Biochemist: The target is enterobactin synthase component D from Xanthomonas.

Target sequence: MQIATGNAREPIWPKTAVGSISHTHRLAMSAVAPADRWRGIGIDLEHLADPDAQAALRARVVNASELALLQTLHDAGDATLDALLTLVFSAKESLFKASFAVVGRYFDFSAEQVTGVNVAAGCLQLRLCESLCPSLPADHLCPVGFGWVDPQTVVTYRVW

Starting minibinder: MSEELVARLVPSRRFDDETGEYRTRRLAIYQDEDGNLILRFEPPDPDPDEVVPLPAETPEERAEELAELTYEYLEEELEEYRRRKEEQ

Backbone model:
Amino acid sequence: MQIATGNAREPIWPKTAVGSISHTHRLAMSAVAPADRWRGIGIDLEHLADPDAQAALRARVVNASELALLQTLHDAGDATLDALLTLVFSAKESLFKASFAVVGRYFDFSAEQVTGVNVAAGCLQLRLCESLCPSLPADHLCPVGFGWVDPQTVVTYRVW
Amino acid sequence: MSEELVARLVPSRRFDDETGEYRTRRLAIYQDEDGNLILRFEPPDPDPDEVVPLPAETPEERAEELAELTYEYLEEELEEYRRRKEEQ
């Protein structure tokens, strides 16, 4: 199973561009970047989860070490735990989408470890737990940016 | 501080029933001198003629409409980038 929804339909991008599309029930968004500078772009839109969806995210998307990190950020007042869990899920989706054309295979949430979130700067750090391809080796650090489209909707983005 | 455009993000135009507001402003990703990626809303003042086509009924139809619009913006940005390189 792909980390991304796998159900979003992508247009055929021109050779000069890399692109990504994401949507919720309420909003769709597309992103493009020049292919002569960037290998890929991934974006992901997420509406903040209700409590039941939060439990599923906790169970499927993060390990105990990651959850401890998010709890620390929550306790410090940086963001709600719901927002942090949604953010990590979305960031892992964006990394998958940005890298898929080069990697060429599915990899699970466990292939990626969140190691930091700077809420004020809108940046999240992922570390690869395995080699995905020669240009994405184990322990490679993959920053993912984010921003709030509205108080309930986040967009994450990875360009590499 | 110098920033370079990396990507444009074009959201569908949609009335948000919960807030009573349209969420239609475009966004862009810039890269600063230190390599940090920054997301910004654009433009500061909406132009009435900068309307993303009305959202289609399904998410897939909306994504296709947005891709066409984003593609046009990318072509314009690539042309400007090439022009600047040639002048240097």
């Amino acid at each position: 199973m792909q980390i991304a929804t796998g159900n979003a339909r992508e247009p055929i991008w021109p050779k000069t561009a890399v692109g990504s599309i994401s949507h919720t029930h309420r909003l769709a968004m597309s992103a493009v970047a020049p292919a002569d500078r960037w290998r890929g772009i991934g974006i992901d839109l997420e509406h903040l989860a209700d409590p039941d969806a939060q439990a599923a995210l906790r169970a499927r998307v993060v390990n105990a070490s990651e959850l401890a990190l998010l709890q620390t950020l929550h306790d410090a007042g940086d963001a709600t735990l719901d927002a942090l869990l949604t953010l990590v899920f979305s960031a892992k989706e964006s990394l998958f989408k940005a890298s898929f054309a080069v990697v060429g295979r599915y990899f699970d949430f466990s292939a990626e470890q969140v190691t930091g979130v700077n809420v004020a700067a809108g940046c999240l750090q992922l570390r690869l737990c395995e080699s995905l391809c020669p240009s994405l080796p184990a322990d490679h650090l993959c920053p993912v940016g984010f921003g709030w489209v509205d108080p309930q909707t986040v967009v994450t983005y990875r360009v590499w | 501080m110098s920033e370079e455009l990396v990507a444009r993000l074009v959201p569908s135009r949609r009335f948000d029933d919960e807030t009573g507001e349209y969420r239609t402003r475009r966004l862009a990703i810039y890269q600063d001198e230190d390599g940090n990626l920054i997301l910004r809303f654009e433009p500061p003042d909406p132009d009435p003629d900068e309307v993303v086509p009305l959202p289609a009924e399904t998410p897939e139809e909306r994504a296709e409409e947005l891709a066409e619009l984003t593609y046009e913006y990318l072509e314009e940005e690539l042309e400007e980038y090439r022009r600047r390189k040639e002048e240097q």

Structural biologist: All structures and effects on binding here are computed predictions, presumably reasonable guesses but not measurements.

Biochemist: What does the binder edit P11->V do?

Structural biologist: P11, in the binder's first strand, rests against target M29. The edit is predicted to be advantageous and gives us the reference, the best design so far. Valine keeps M29 and adds target V149. The pose shifts, and binder R14 gains a backbone hydrogen bond with target R26. Valine probably suits an extended strand better than proline does.

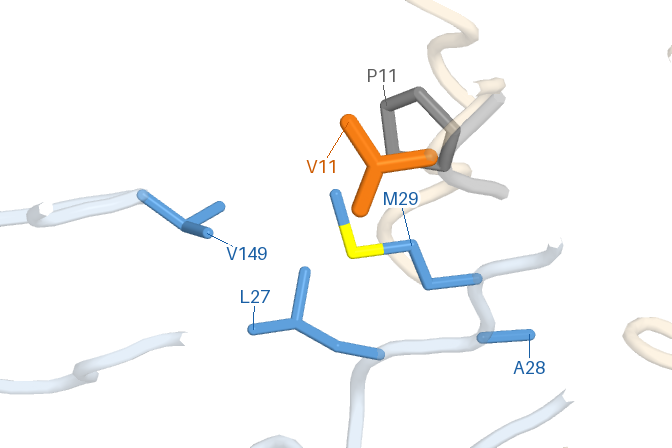
P11->V, with the old side chain gray, the new one orange, and target L27, A28, M29 and V149 blue. Throughout, dashed lines are the polar contacts of just the one model drawn; the description keeps to bonds found in a majority of the models.

Biochemist: What about R14->E with L37->V?

Structural biologist: R14 pairs with target R26, while L37, in the third strand, touches target Y157 and V159. This step is computed to be very unfavorable, so the reference stays. V37 keeps both partners, but E14 only grazes R26, which also loses its salt bridge to binder D17. The loosened strand end may be responsible, though neither edit is isolated.

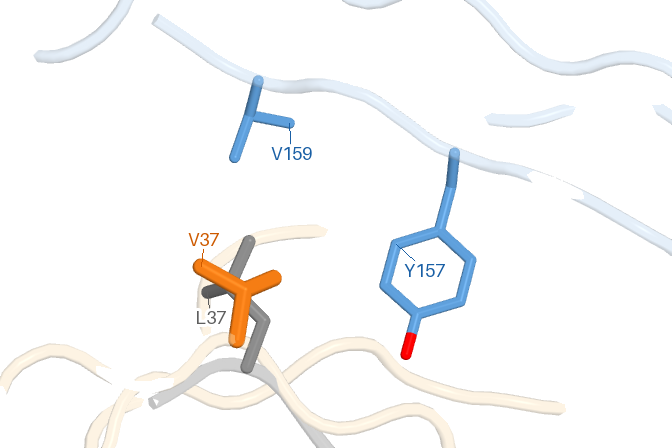
L37->V beside target Y157 and V159.

Biochemist: And V10->H, R13->G and E68->Q together?

Structural biologist: V10 pairs backbones with target S30, R13 contacts target L27 and D150, and E68, in the helix, has no lasting partner. The result is expected to be a stronger binder and becomes the reference. H10 keeps the pairing and G13 makes little contact, while Q68 hydrogen bonds to the backbone of target M1 and I3. That hold on the target's N-terminus could explain the gain, but so could the accompanying edits.

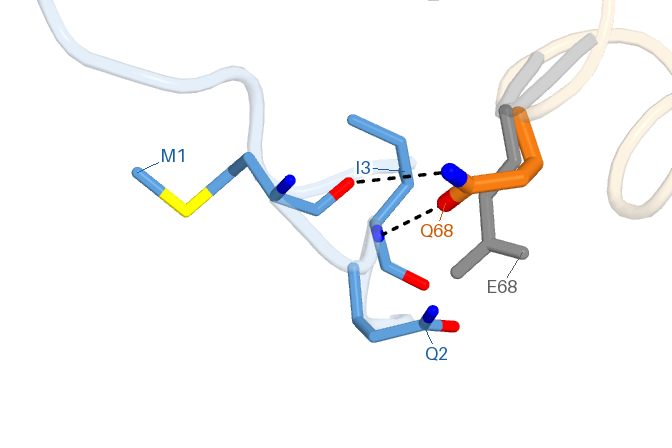
E68->Q with target M1, Q2 and I3.

Biochemist: How do S12->A, R62->Q and A63->D fare?

Structural biologist: S12 pairs with target A28. On the helix, R62 brushes target R26 and A28, and A63 meets target I21. The step is predicted to be tolerated, without gain, and is not kept. A12 preserves the pairing, which needs only backbone. D63 hydrogen bonds to target H23, but lost packing elsewhere, including on target M29 and V149, may offset that.

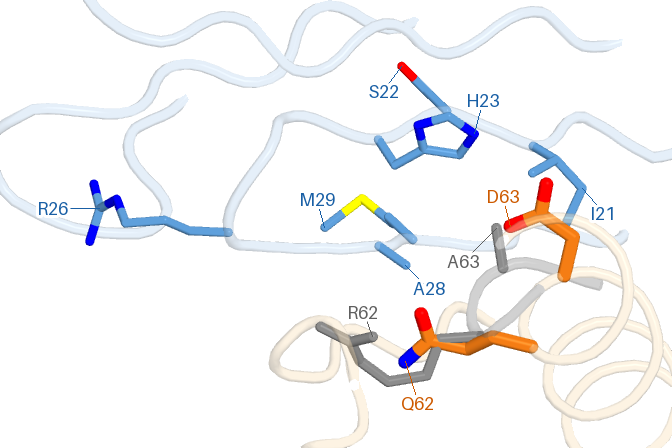
A63->D and R62->Q near target I21, H23, R26 and A28.

Biochemist: What happens with L39->Y, L66->I and Y71->N?

Structural biologist: Third-strand L39 holds target Y157. In the helix, L66 covers target A28 and M29, and Y71 touches target M1, I3, P14 and A17. The combination is predicted to be severely damaging and is dropped. No reliable binding arrangement emerges, perhaps because several nonpolar patches are disturbed at once.

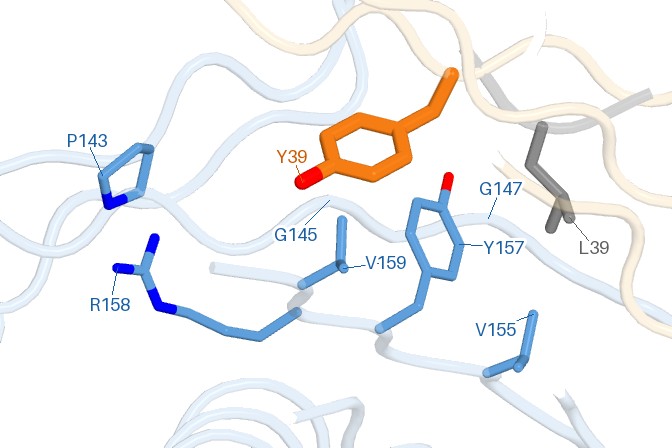
L39->Y among target G147, V155, Y157 and V159.

Biochemist: What of A7->W, H10->Y and E64->Q?

Structural biologist: In the first strand, A7 sits against target A33 and H10 pairs with target S30. Helix residue E64 lightly touches target T5, R9 and I21. This variant is expected to be a much weaker binder. Y10 keeps its pairing, and W7 and Q64 bond to the backbone of target V32 and R9 respectively. However, binder R8 loses its backbone pairing with V32, suggesting that tryptophan pries the strands apart.

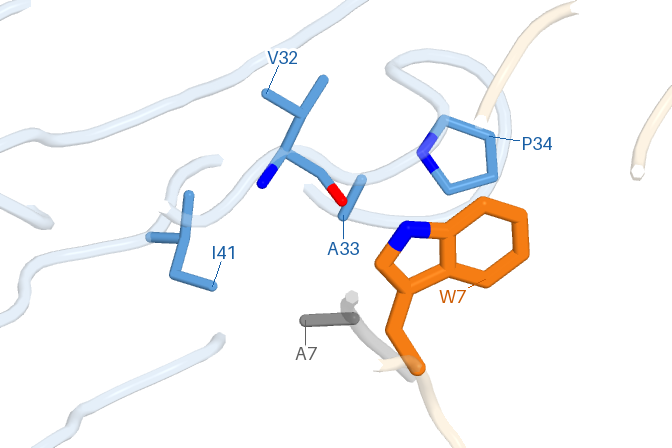
A7->W beside target V32, A33, P34 and I41.

Biochemist: Suppose the edits are E4->L, L66->F and T70->V?

Structural biologist: First-strand E4 forms a salt bridge with target R37, L66 lies over target A28 and M29, and helix residue T70 hydrogen bonds to target S30. The step is computed to be highly unfavorable. The salt bridge goes, F66 misses M29, and valine lacks the hydroxyl for S30. Binder Q68 also loses its bonds to the target's N-terminus. Any of these losses might matter.

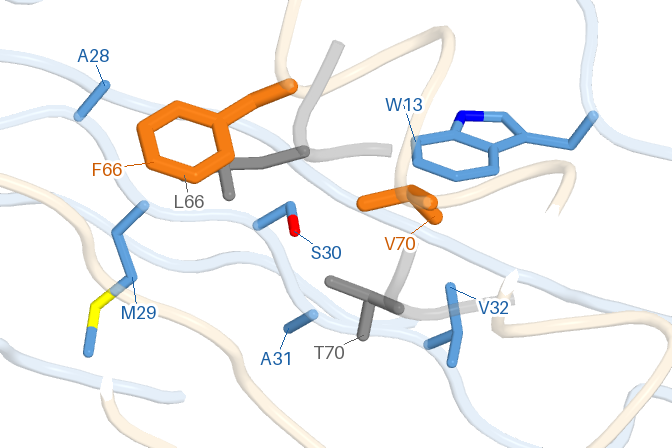
T70->V and L66->F with target A28, M29, S30 and V32.

Biochemist: And A7->Y with V11->F?

Structural biologist: A7 touches target A33, and V11 touches target M29. The pair is predicted to be very damaging, and the binder cannot be placed with confidence. Two aromatic rings may be too bulky for a strand lying so close to the target.

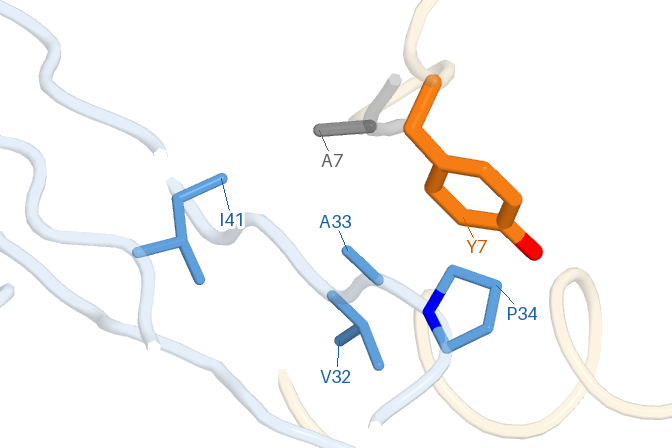
A7->Y near target V32, A33, P34 and I41.

Biochemist: What does A7->V do alone?

Structural biologist: It replaces the methyl group facing target A33, and the design is expected to be a far weaker binder. Valine also reaches target A31 and I41, but binder L27 and F41 come off target M29 and V149, and binder L39 loses its hydrogen bond to target Y157. Even modest extra bulk seems to unseat the sheet.

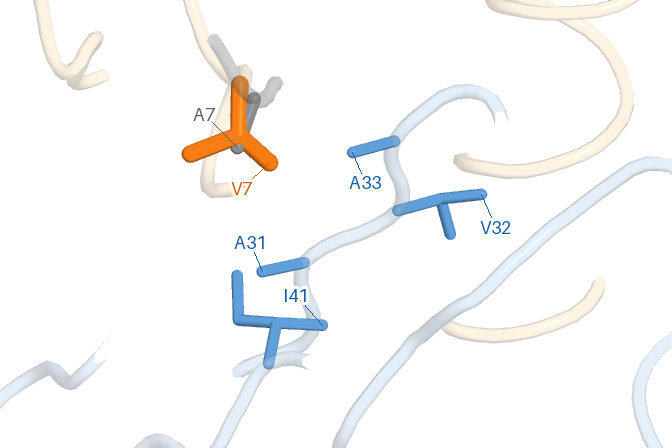
A7->V with target A31, V32, A33 and I41.

Biochemist: How about I29->F and L66->W?

Structural biologist: I29, in the second strand, leans on target Y157, and L66 on target A28 and M29. This step is computed to be strongly unfavorable, leaving the reference unchanged. There is no dependable pose to inspect, so crowding by the larger rings is only a guess.

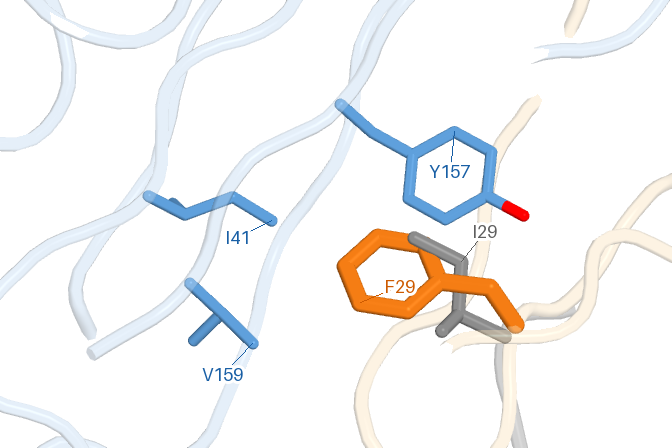
I29->F beside target I41, Y157 and V159.

Biochemist: What follows from L37->R and A63->Y?

Structural biologist: L37 contacts target Y157 and V159, and A63 contacts target I21. The design is expected to be a weaker binder and is set aside. R37 bonds to the backbone of V159 and Y63 to target H23, but the pose shifts. Binder P59 leaves target H23 and H25, and binder L39 loses its bond to Y157. The new bonds apparently do not repay the displacement.

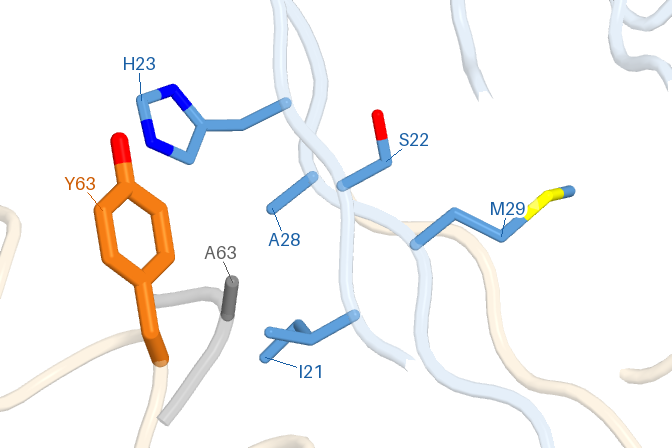
A63->Y near target I21, H23 and A28.

Biochemist: And Q31->E with Y81->R?

Structural biologist: Second-strand Q31 hydrogen bonds to target R37, while Y81, in the helix, has no persistent target contact. The step is computed to be favorable, and both edits enter the reference. E31 loses that bond and merely skims target W38, and R81 finds no partner, so the contacts do not explain the gain.

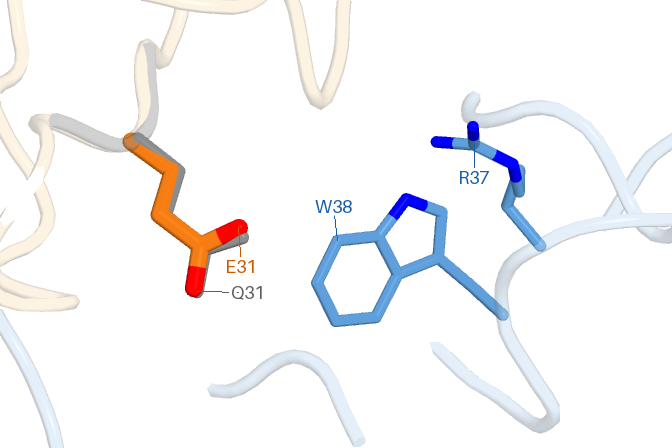
Q31->E with target R37 and W38.

Biochemist: What does P46->G change?

Structural biologist: P46 lies in a binder loop away from the target. The edit is predicted to be tolerated, with no advantage, and is not carried forward. Glycine makes no lasting contact either, which probably explains the indifference.

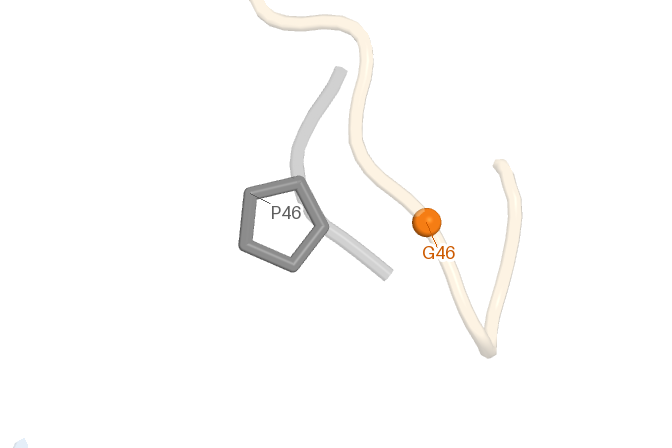
P46->G, with the old binder laid onto the new pose and no target residue close enough to draw.

Biochemist: What about P44->V, L54->G and Y73->R?

Structural biologist: Loop residues P44 and L54 and helix residue Y73 all lack a stable target partner. The step is computed to be neutral, and the reference stands. The replacements also stay off the target, so presumably little is at stake.

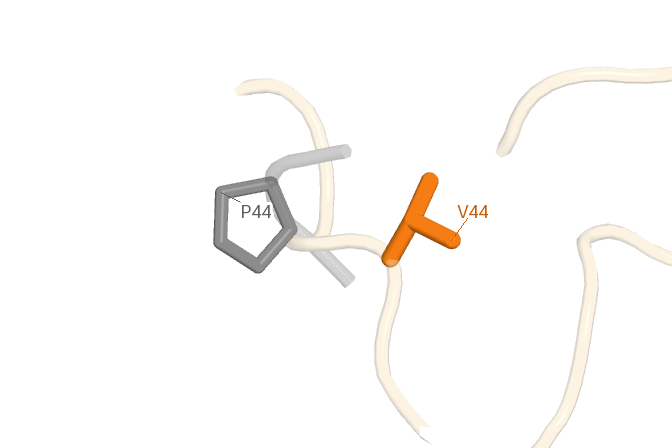
P44->V, with the old binder overlaid on the new pose and no target residue within drawing range.

Biochemist: And just P44->V and L54->G?

Structural biologist: Starting from the same uninvolved loop residues, this is predicted to be tolerated too, and is not kept. Neither new residue engages the target, and the comparison suggests that Y73->R has little effect.

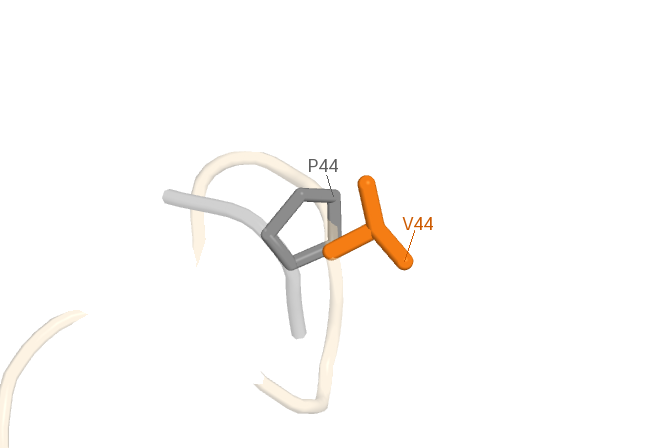
P44->V, with no target residue near enough to show.

Biochemist: How do L37->I and E64->D compare with the reference?

Structural biologist: There, L37 rests on target Y157 and V159, and E64 forms a salt bridge with target R9. Binding is expected to be about the same, so the reference holds. I37 and D64 retain those partners, probably because one stays hydrophobic and the other acidic.

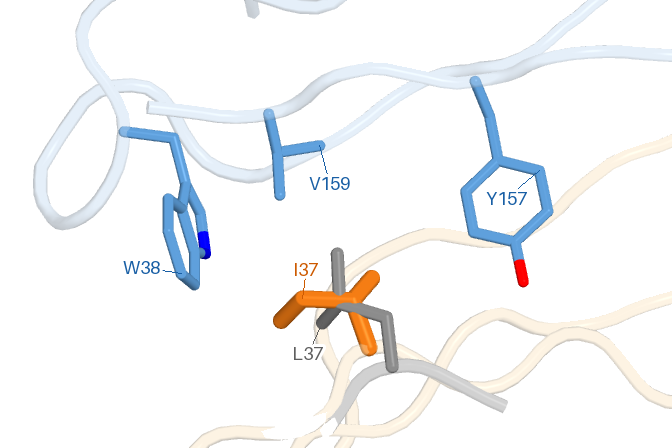
L37->I beside target W38, Y157 and V159.

Biochemist: What is the effect of A7->F?

Structural biologist: A7 still sits against target A33. The edit is predicted to be highly damaging. The ring adds target A31, I41 and V159, but binder R8 loses its pairing with target V32, and binder L27 and F41 lose their packing. As with valine, local contacts seem to come at the expense of the sheet's fit.

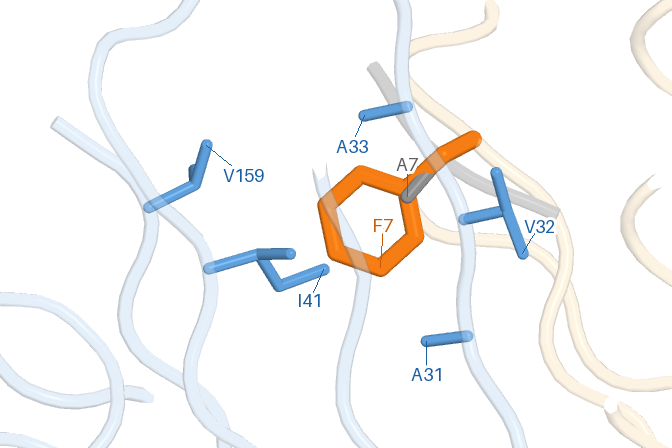
A7->F among target A31, V32, A33, I41 and V159.

Biochemist: And A7->K, L39->N and Y71->T?

Structural biologist: A7 meets target A33, L39 holds target Y157, and Y71 covers target I3, P14 and A17. The step is computed to be very unfavorable, and no trustworthy pose results. Crowding at binder position 7 and lost hydrophobic packing are both plausible causes.

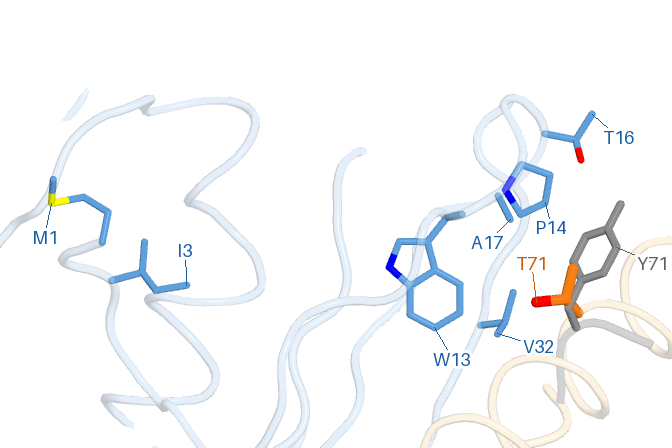
Y71->T near target I3, W13, P14 and A17.

Biochemist: Which design comes out best overall?

Structural biologist: The one carrying V10->H, P11->V, R13->G, Q31->E, E68->Q and Y81->R. It is expected to be a much stronger binder than the start, and its interface is confidently predicted.

Final sequence: MSEELVARLHVSGRFDDETGEYRTRRLAIYEDEDGNLILRFEPPDPDPDEVVPLPAETPEERAEELAQLTYEYLEEELEERRRRKEEQ

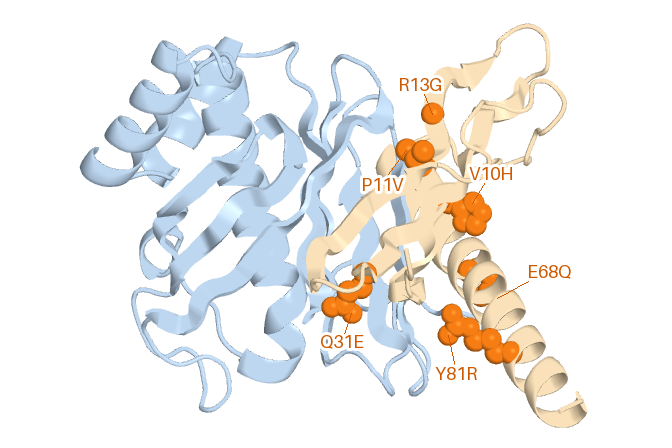
The final complex, with the target pale blue, the binder pale orange and side chains that differ from the start as orange spheres.

Biochemist: So what does this target want from a binder?

Structural biologist: The predictions favor a strand whose positions 8, 10 and 12 pair backbones with target V32, S30 and A28. They prefer valine to proline at binder position 11, and alanine at 7. Binder L9, V11, L27 and L66 give target M29 aliphatic neighbors, and binder I29, L37 and L39 do the same for target Y157.

Along the helix, the favored design has an acid at 64 for target R9, glutamine at 68 for the target's N-terminal backbone, a hydroxyl at 70 for target S30, and an aromatic ring at 71 for target P14 and A17. Those preferences are less certain, since they rest on combined edits.

The binder's loop positions 44, 46 and 54 appear permissive. The predictions argue most clearly against enlarging binder A7, and more tentatively against aromatic rings at 66 or trading existing backbone bonds for extra side-chain contacts.